The target is a bacterial ArsR family transcriptional regulator.

Target sequence: MGRLIMAINDLSPQDFQKLARFFYVFSDPTRLKIITLLLNMEQQSRCVNNIAQQLNISQPSVSQQLRILKEAGLVKVKRDRQFYRYSINDNHVAELIRIGIEHITEQKGVQS

Starting minibinder sequence: GEKILTYEEFKKRLDELYDDELDELVDEFLEEEGGDYEPTDDQMIAIFYQVYLYRKGKVSKEDVKEAIRKIVENQ

Computed backbone of the complex, before any changes:
Amino acid sequence: MGRLIMAINDLSPQDFQKLARFFYVFSDPTRLKIITLLLNMEQQSRCVNNIAQQLNISQPSVSQQLRILKEAGLVKVKRDRQFYRYSINDNHVAELIRIGIEHITEQKGVQS
Amino acid sequence: GEKILTYEEFKKRLDELYDDELDELVDEFLEEEGGDYEPTDDQMIAIFYQVYLYRKGKVSKEDVKEAIRKIVENQ
Repeated sequence: MGRLIMAINDLSPQDFQKLARFFYVFSDPTRLKIITLLLNMEQQSRCVNNIAQQLNISQPSVSQQLRILKEAGLVKVKRDRQFYRYSINDNHVAELIRIGIEHITEQKGVQS
Repeated sequence: GEKILTYEEFKKRLDELYDDELDELVDEFLEEEGGDYEPTDDQMIAIFYQVYLYRKGKVSKEDVKEAIRKIVENQ
């Protein structure tokens, strides 16, 4: 609790804008699908074509969503010859997704 | 002189034509013009082709920059 209170007290107005943009990406089902695909750990990184094929959406659409994710700090990119390969930026993203999944799964249990 | 490859010939042979100079030139152009865009795989091959043409003296530095800008504008 003390660590959270201290972190909040250090936040600038610009930090709240960054925080809002960070959470904004989780409001879109397509971006969530991309995030969860990138969290599937059998591959360390994925190019645009692979993501597009796995999710059955166009490459331009994937590129637009990856731009949003990268601007929000959720994904990183590394150029590998002619490919841009994307991966999750840090472990905090995985934890946020896990908490969200856990929350919606508990809601299903309550409804029975 | 070497024969100038068409786009389709270049695309097929990119793996063998790839070298450190081509890579470094593409990096330089992307740093200067790249900004906030995430190119598709096909768009990257197109950028590599323009840099190949630049290396061969067939297009100007500004022509490569314009090609990258057009890709960004179509995002």

All structures and binding outcomes here are computed predictions, not laboratory measurements.

The first variant makes the substitutions Y18A and E38I in the starting binder and is predicted to bind worse. Y18 originally rests against the target's R81, while E38 forms a salt bridge with target K70 and a hydrogen bond with Y86. Alanine removes the ring and isoleucine the charge, but the variant cannot be placed reliably, so the cause is unresolved. The starting design remains the template, the best design so far on which each variant is built.

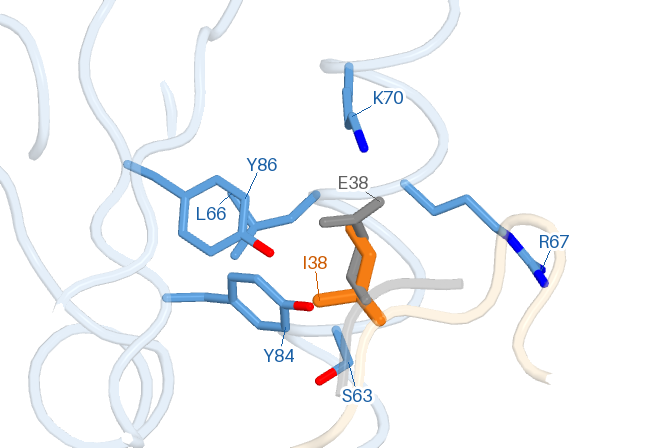
E38I near target R67, K70 and Y86, with the old side chain gray, the new one orange and target residues blue. Each close-up shows one of several predicted models, with close polar atoms joined by dashes; the text goes by what most predictions agree on, which may be fewer bonds.

With E38F alone, predicted binding is about unchanged. Phenylalanine gives up the salt bridge to target K70 and the hydrogen bond to Y86, but still lies against both and also reaches L66. Hydrogen bonds from binder D15 and D41 are lost elsewhere, so added nonpolar contact may roughly offset lost polar bonds. The template stays.

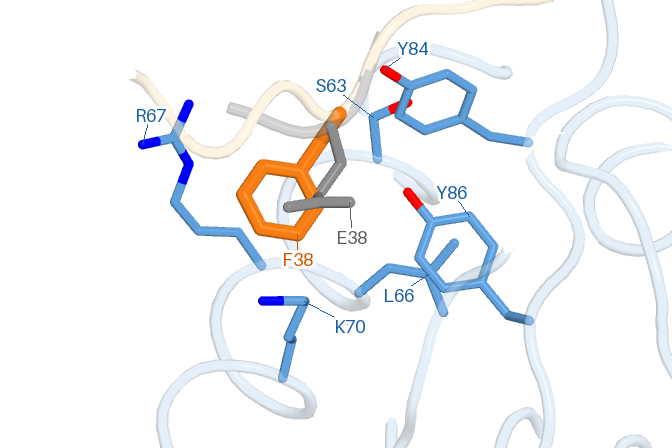
E38F beside target L66, R67, K70 and Y86.

Pairing Y37F with E38Y gives a variant that is predicted to bind better. Y38 sits against target R67 and K70 and keeps the backbone hydrogen bond to S63, while position 37 only grazes the target before and after. Tyrosine plausibly suits the long stems and polar tips of arginine and lysine, though neither substitution can be credited alone. This variant becomes the template.

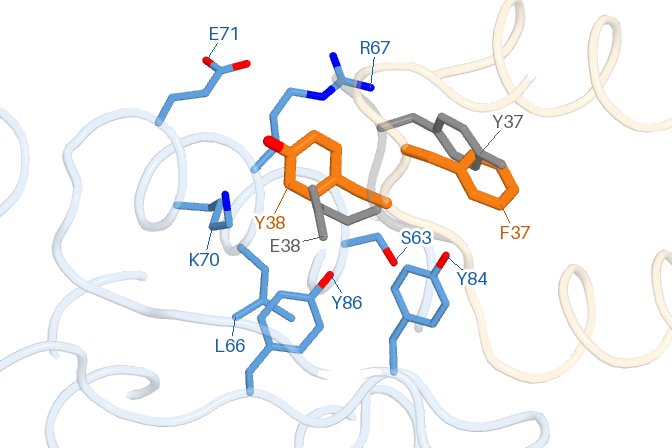
E38Y and Y37F with target S63, R67, K70 and Y84.

L14T together with F48M is expected to make a much weaker binder. In the template, L14 touches target Q82, and F48 lies against R81 and Q82. A shorter side chain and the loss of a ring may remove support for this target loop, but there is no dependable model of the complex to confirm it. Neither substitution is kept.

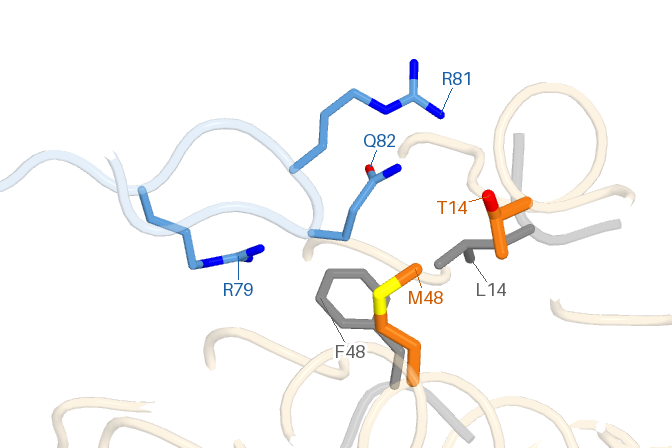
F48M and L14T near target R79, R81 and Q82.

A variant carrying L14H and V26I is predicted to bind better. Where leucine only touched target Q82, histidine hydrogen-bonds to it and also reaches F83. Isoleucine, one carbon larger than valine, closes up against target R79. Nearby, binder D15 gains a hydrogen bond to Q82, and binder Y18 bonds to R79 and the backbone of R81. This richer network probably outweighs a few contacts lost elsewhere, and both substitutions pass into the template.

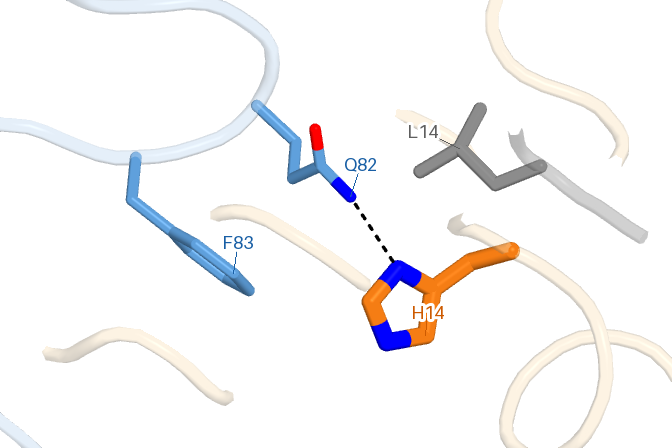
L14H beside target Q82 and F83.

Introducing Y38K and Q75K yields a much weaker predicted binder, with no trustworthy placement on the target. Y38 had rested on target R67 and K70, and the binder's terminal Q75 had only brushed R67. Lysines near these basic residues could be repelled, in addition to any cost of losing the ring. The template is unchanged.

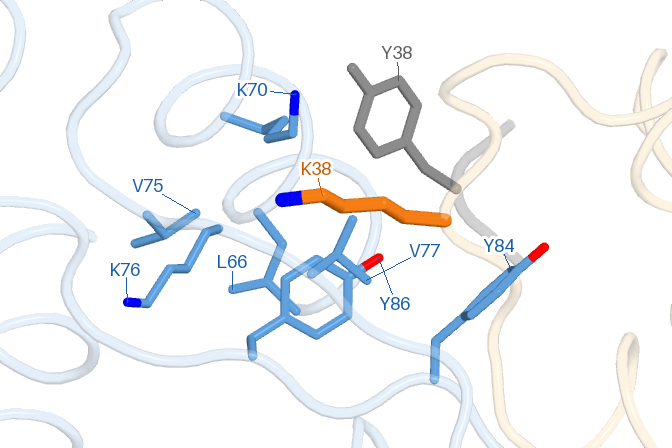
Y38K, laid onto the template's pose, near target K70, V77 and Y86.

Y38Q on its own is predicted to bind far worse and is set aside. Glutamine still touches target R67 and K70 and even adds a hydrogen bond to Y86, so the local contacts do not explain the drop. Farther away, binder D15 loses its salt bridge to target R81, and binder Y18 its hydrogen bonds to R79 and R81. Tyrosine at 38 may therefore help seat the whole binder.

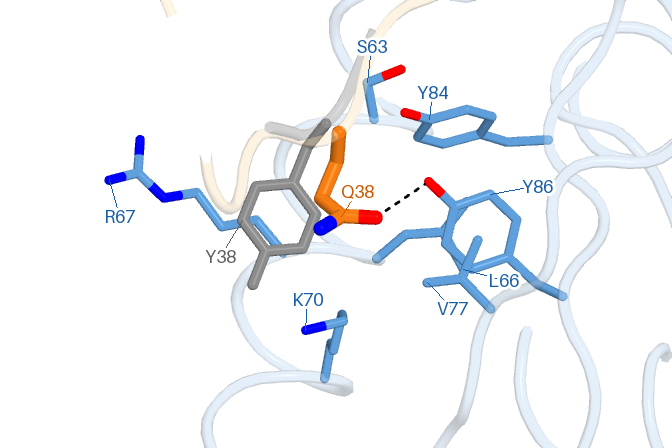
Y38Q among target R67, K70, Y84 and Y86.

The combination of D42N and I45M is expected to bind much more weakly. In the template, the backbone of D42 hydrogen-bonds to target Q59, and I45 leans on target F83. The variant removes a negative charge near the start of the binder's third helix and exchanges a branched side chain for a flexible one. Either could matter, as no reliable complex emerges, and both are dropped.

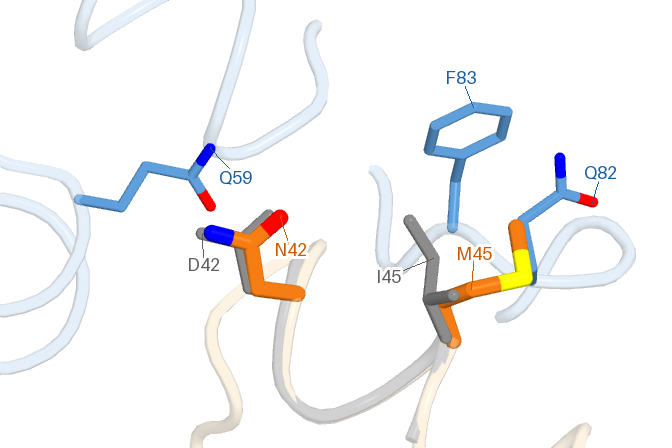
I45M and D42N with target Q59, Q82 and F83.

With Y38W and F48S, the design is predicted to bind far worse, and its position on the target becomes uncertain. Tryptophan needs more room than the tyrosine that lay against target R67 and K70, while serine offers little of the surface that F48 presented to target Q82. Crowding, a gap or both might be responsible. The template stands.

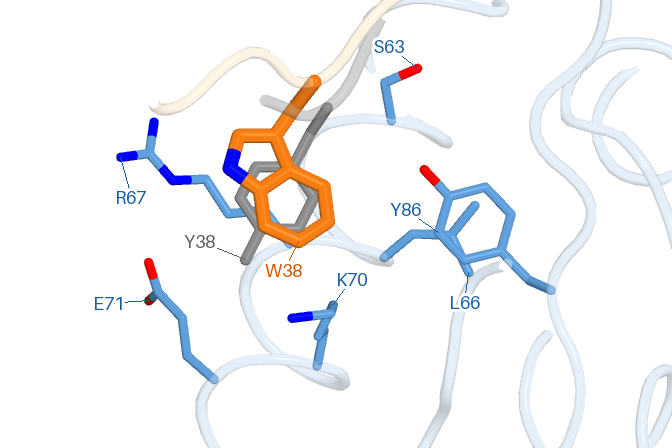
Y38W near target L66, R67, K70 and E71.

Substituting L30V and M44V produces what is expected to be a much weaker binder. M44 had spanned target Q82 and Y84, with L30 at the fringe of R79 and Y84. Valine is shorter than either and less favorable in helices, so reach or helix stability may suffer, although no credible bound structure shows which. Both are discarded.

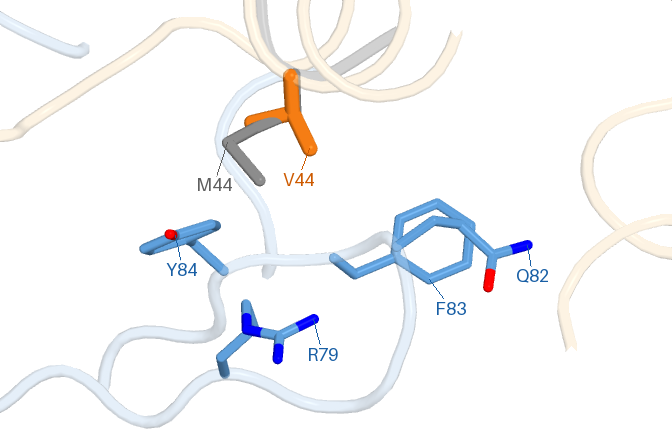
M44V facing target Q82, F83 and Y84.

The variant with Y18S and Y38F is predicted to bind far worse and is not retained. Serine scarcely reaches target R81 and Q82 and loses the hydrogen bonds that Y18 made, while binder D15 also loses its hold on R81. F38 still covers target R67 and K70 and adds L66 and Y86. The contacts point toward position 18, but the pairing leaves that an inference.

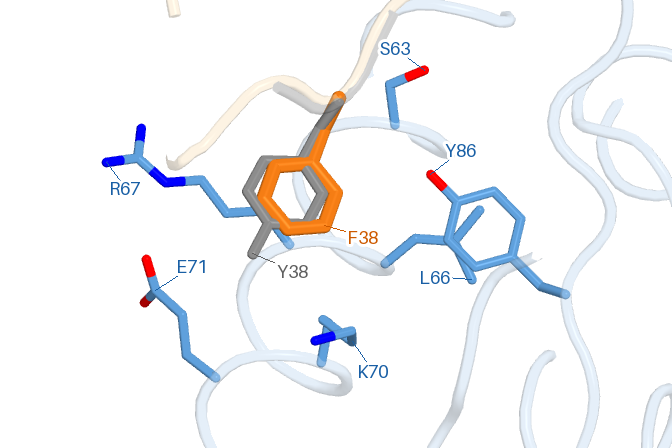
Y38F against target L66, R67, K70 and Y86.

Much weaker binding is predicted for D15M with Y18N. Methionine touches target F83 but cannot replace the salt bridge from D15 to R81. Asparagine hydrogen-bonds to target Q82, in place of tyrosine's bonds to R79 and R81. Binder D19 and D20 pick up R81, as they do in the previous variant, apparently without making up the loss. The template keeps D15 and Y18.

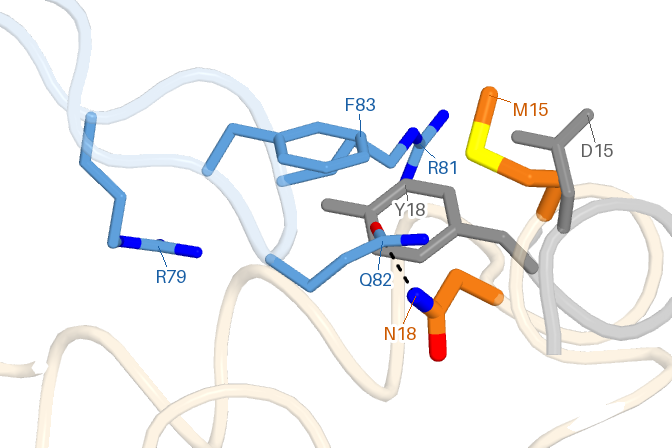
Y18N and D15M with target R79, R81, Q82 and F83.

I26Q plus F48W is expected to be a far weaker binder. Glutamine loosens the contact that I26 had with target R79, and tryptophan touches Q82 just as phenylalanine did. The binder's D15 salt bridge and Y18 hydrogen bonds again disappear, suggesting that this network is sensitive to the packing around it. Neither substitution carries forward.

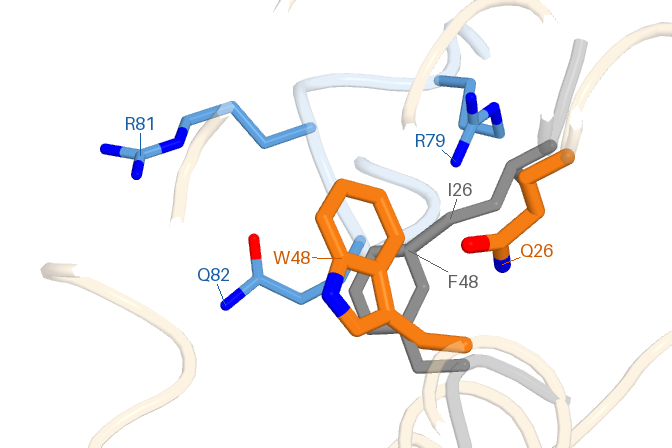
F48W and I26Q near target R79, R81 and Q82.

When T40M and M44R are combined, the variant is predicted to bind much worse. T40 had contacted target Q59, P60 and S63, and M44 had lain against Q82 and Y84. Arginine at 44 would put a positive charge into a packed site near target R79 and R81. That is a plausible cause, but the complex is too uncertain to check it, and the template stays.

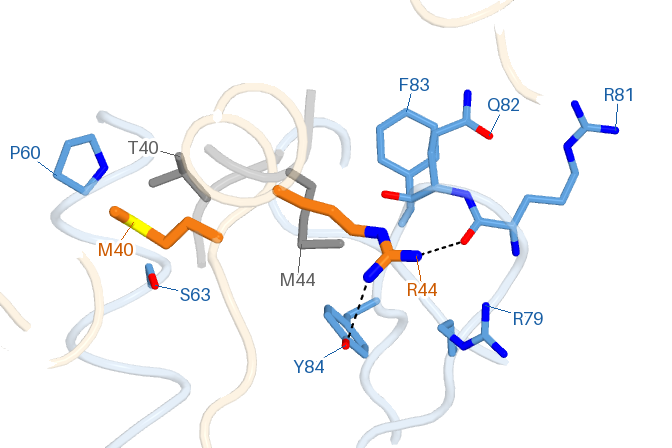
M44R and T40M with target P60, S63, Q82 and Y84.

The single substitution D41N is predicted to bind far worse, leaving no convincing bound arrangement. D41 nestles among target C47, V48, N49 and F83 and hydrogen-bonds to the backbone of V48 and N49. Those residues begin a helix, where exposed backbone NH groups generally favor a carboxylate. Asparagine is almost the same size, so charge and hydrogen-bond acceptance are probably what count. D41 is kept.

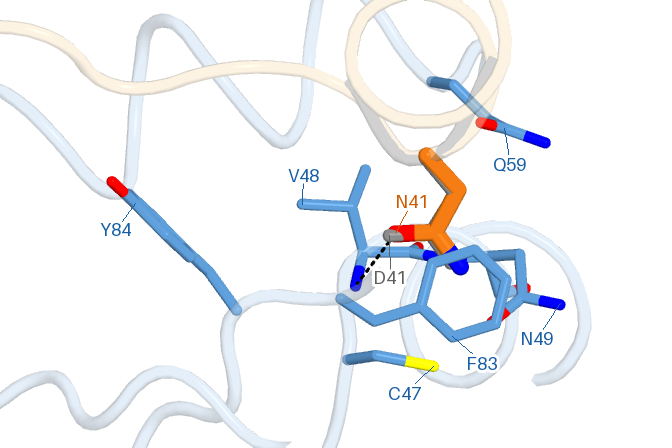
D41N beside target C47, V48, N49 and F83.

Y18W with P39A is expected to bind much more weakly. Tryptophan lacks the hydroxyl of Y18, a residue that hydrogen-bonded to target R79 and R81. Alanine frees a binder loop that proline had stiffened while touching target Y84. Both losses are reasonable suspects, but the variant has no dependable placement, and it is left behind.

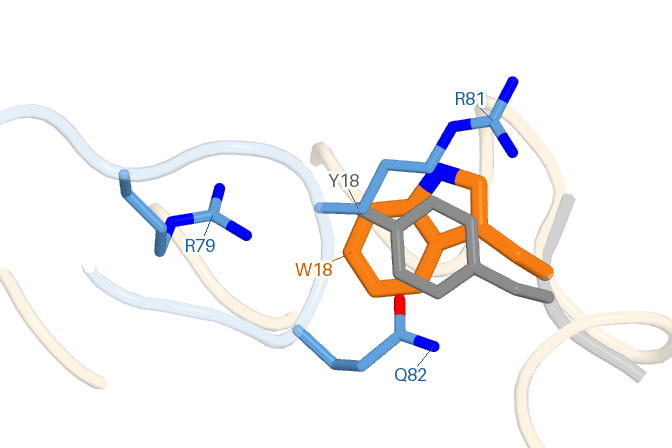
Y18W near target R79, R81 and Q82.

For Y18R and Y38L together, the prediction is far worse binding, with an unresolved complex. Arginine brings like charge toward target R79 and R81, where Y18 had formed hydrogen bonds, and leucine removes the flat ring that lay against target R67 and K70. Repulsion and poorer packing may both contribute. The template retains both tyrosines.

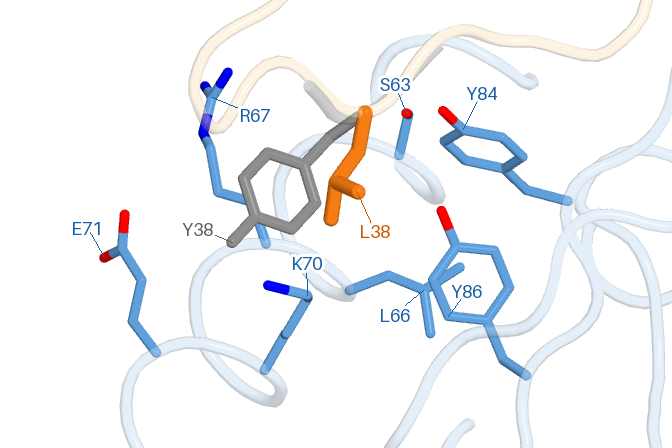
Y38L among target R67, K70, Y84 and Y86.

T40Y alone is predicted to bind better. Threonine touched target Q59 and P60 and made a backbone hydrogen bond to S63. Tyrosine gives up that bond but lies across all of these residues and extends to V48. Binder Y38 shifts from target R67 toward V77 and Y84, and binder D42 gains a hydrogen bond to Q59, although I26 slips away from target R79. Broader coverage of nonpolar surface likely explains the gain, and this variant becomes the template.

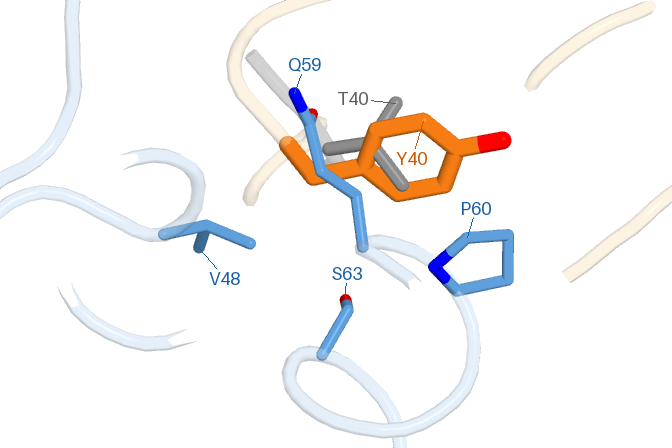
T40Y with target V48, Q59, P60 and S63.

F37M leaves predicted binding about the same. Phenylalanine and methionine both merely skim target Y84, so this side chain seems to contribute little directly. The template keeps F37.

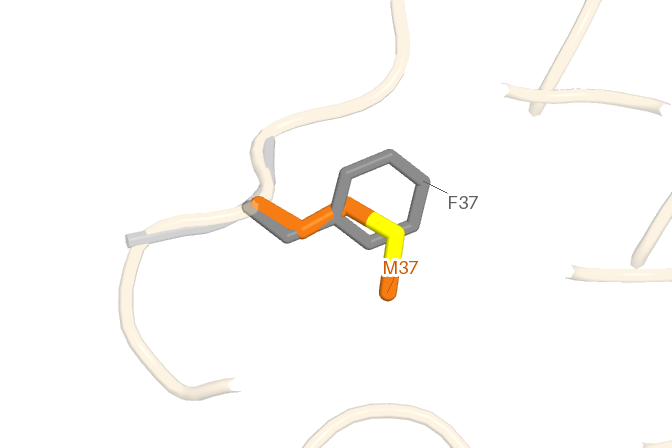
F37M, with no target residue close enough to be drawn.

The best design overall carries L14H, V26I, Y37F, E38Y and T40Y, and is expected to be a much stronger binder than the starting design, with a confidently modelled interface.

Final sequence: GEKILTYEEFKKRHDELYDDELDELIDEFLEEEGGDFYPYDDQMIAIFYQVYLYRKGKVSKEDVKEAIRKIVENQ

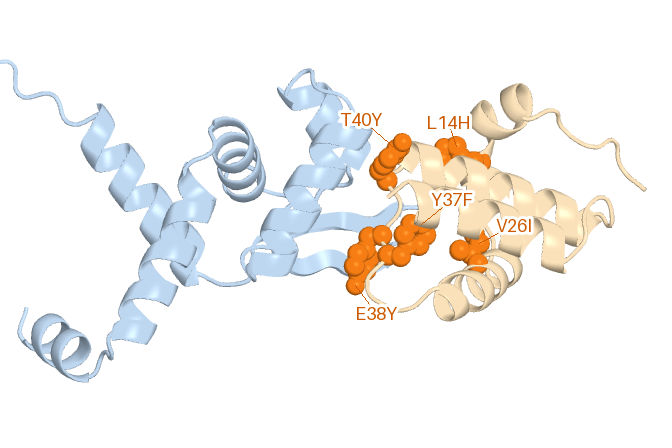
The final complex, with the target pale blue, the binder pale orange and side chains that differ from the start as orange spheres.

Against the target's R79, R81 and Q82, the predictions favor acidic and hydrogen-bonding binder residues: histidine at 14, aspartate at 15, tyrosine at 18, and the aspartates at 23 and 27, which pair with R79 but are untested. They also favor aspartate at 41 against the backbone of target V48 and N49, where even asparagine is a poor replacement. Tyrosine is preferred at 38, over target K70, V77 and Y84, and at 40, over V48, Q59, P60 and S63. Between these patches, binder L30, P39, M44 and I45 supply nonpolar contact with target F83 and Y84, while D42 holds Q59 and position 37 appears tolerant.

The predictions argue most directly against neutralizing binder D41 or placing glutamine at 38. On the less certain evidence of paired substitutions, they also discourage replacing Y18, changing M44 or F48, and bringing positive charge toward this arginine- and lysine-rich face of the target.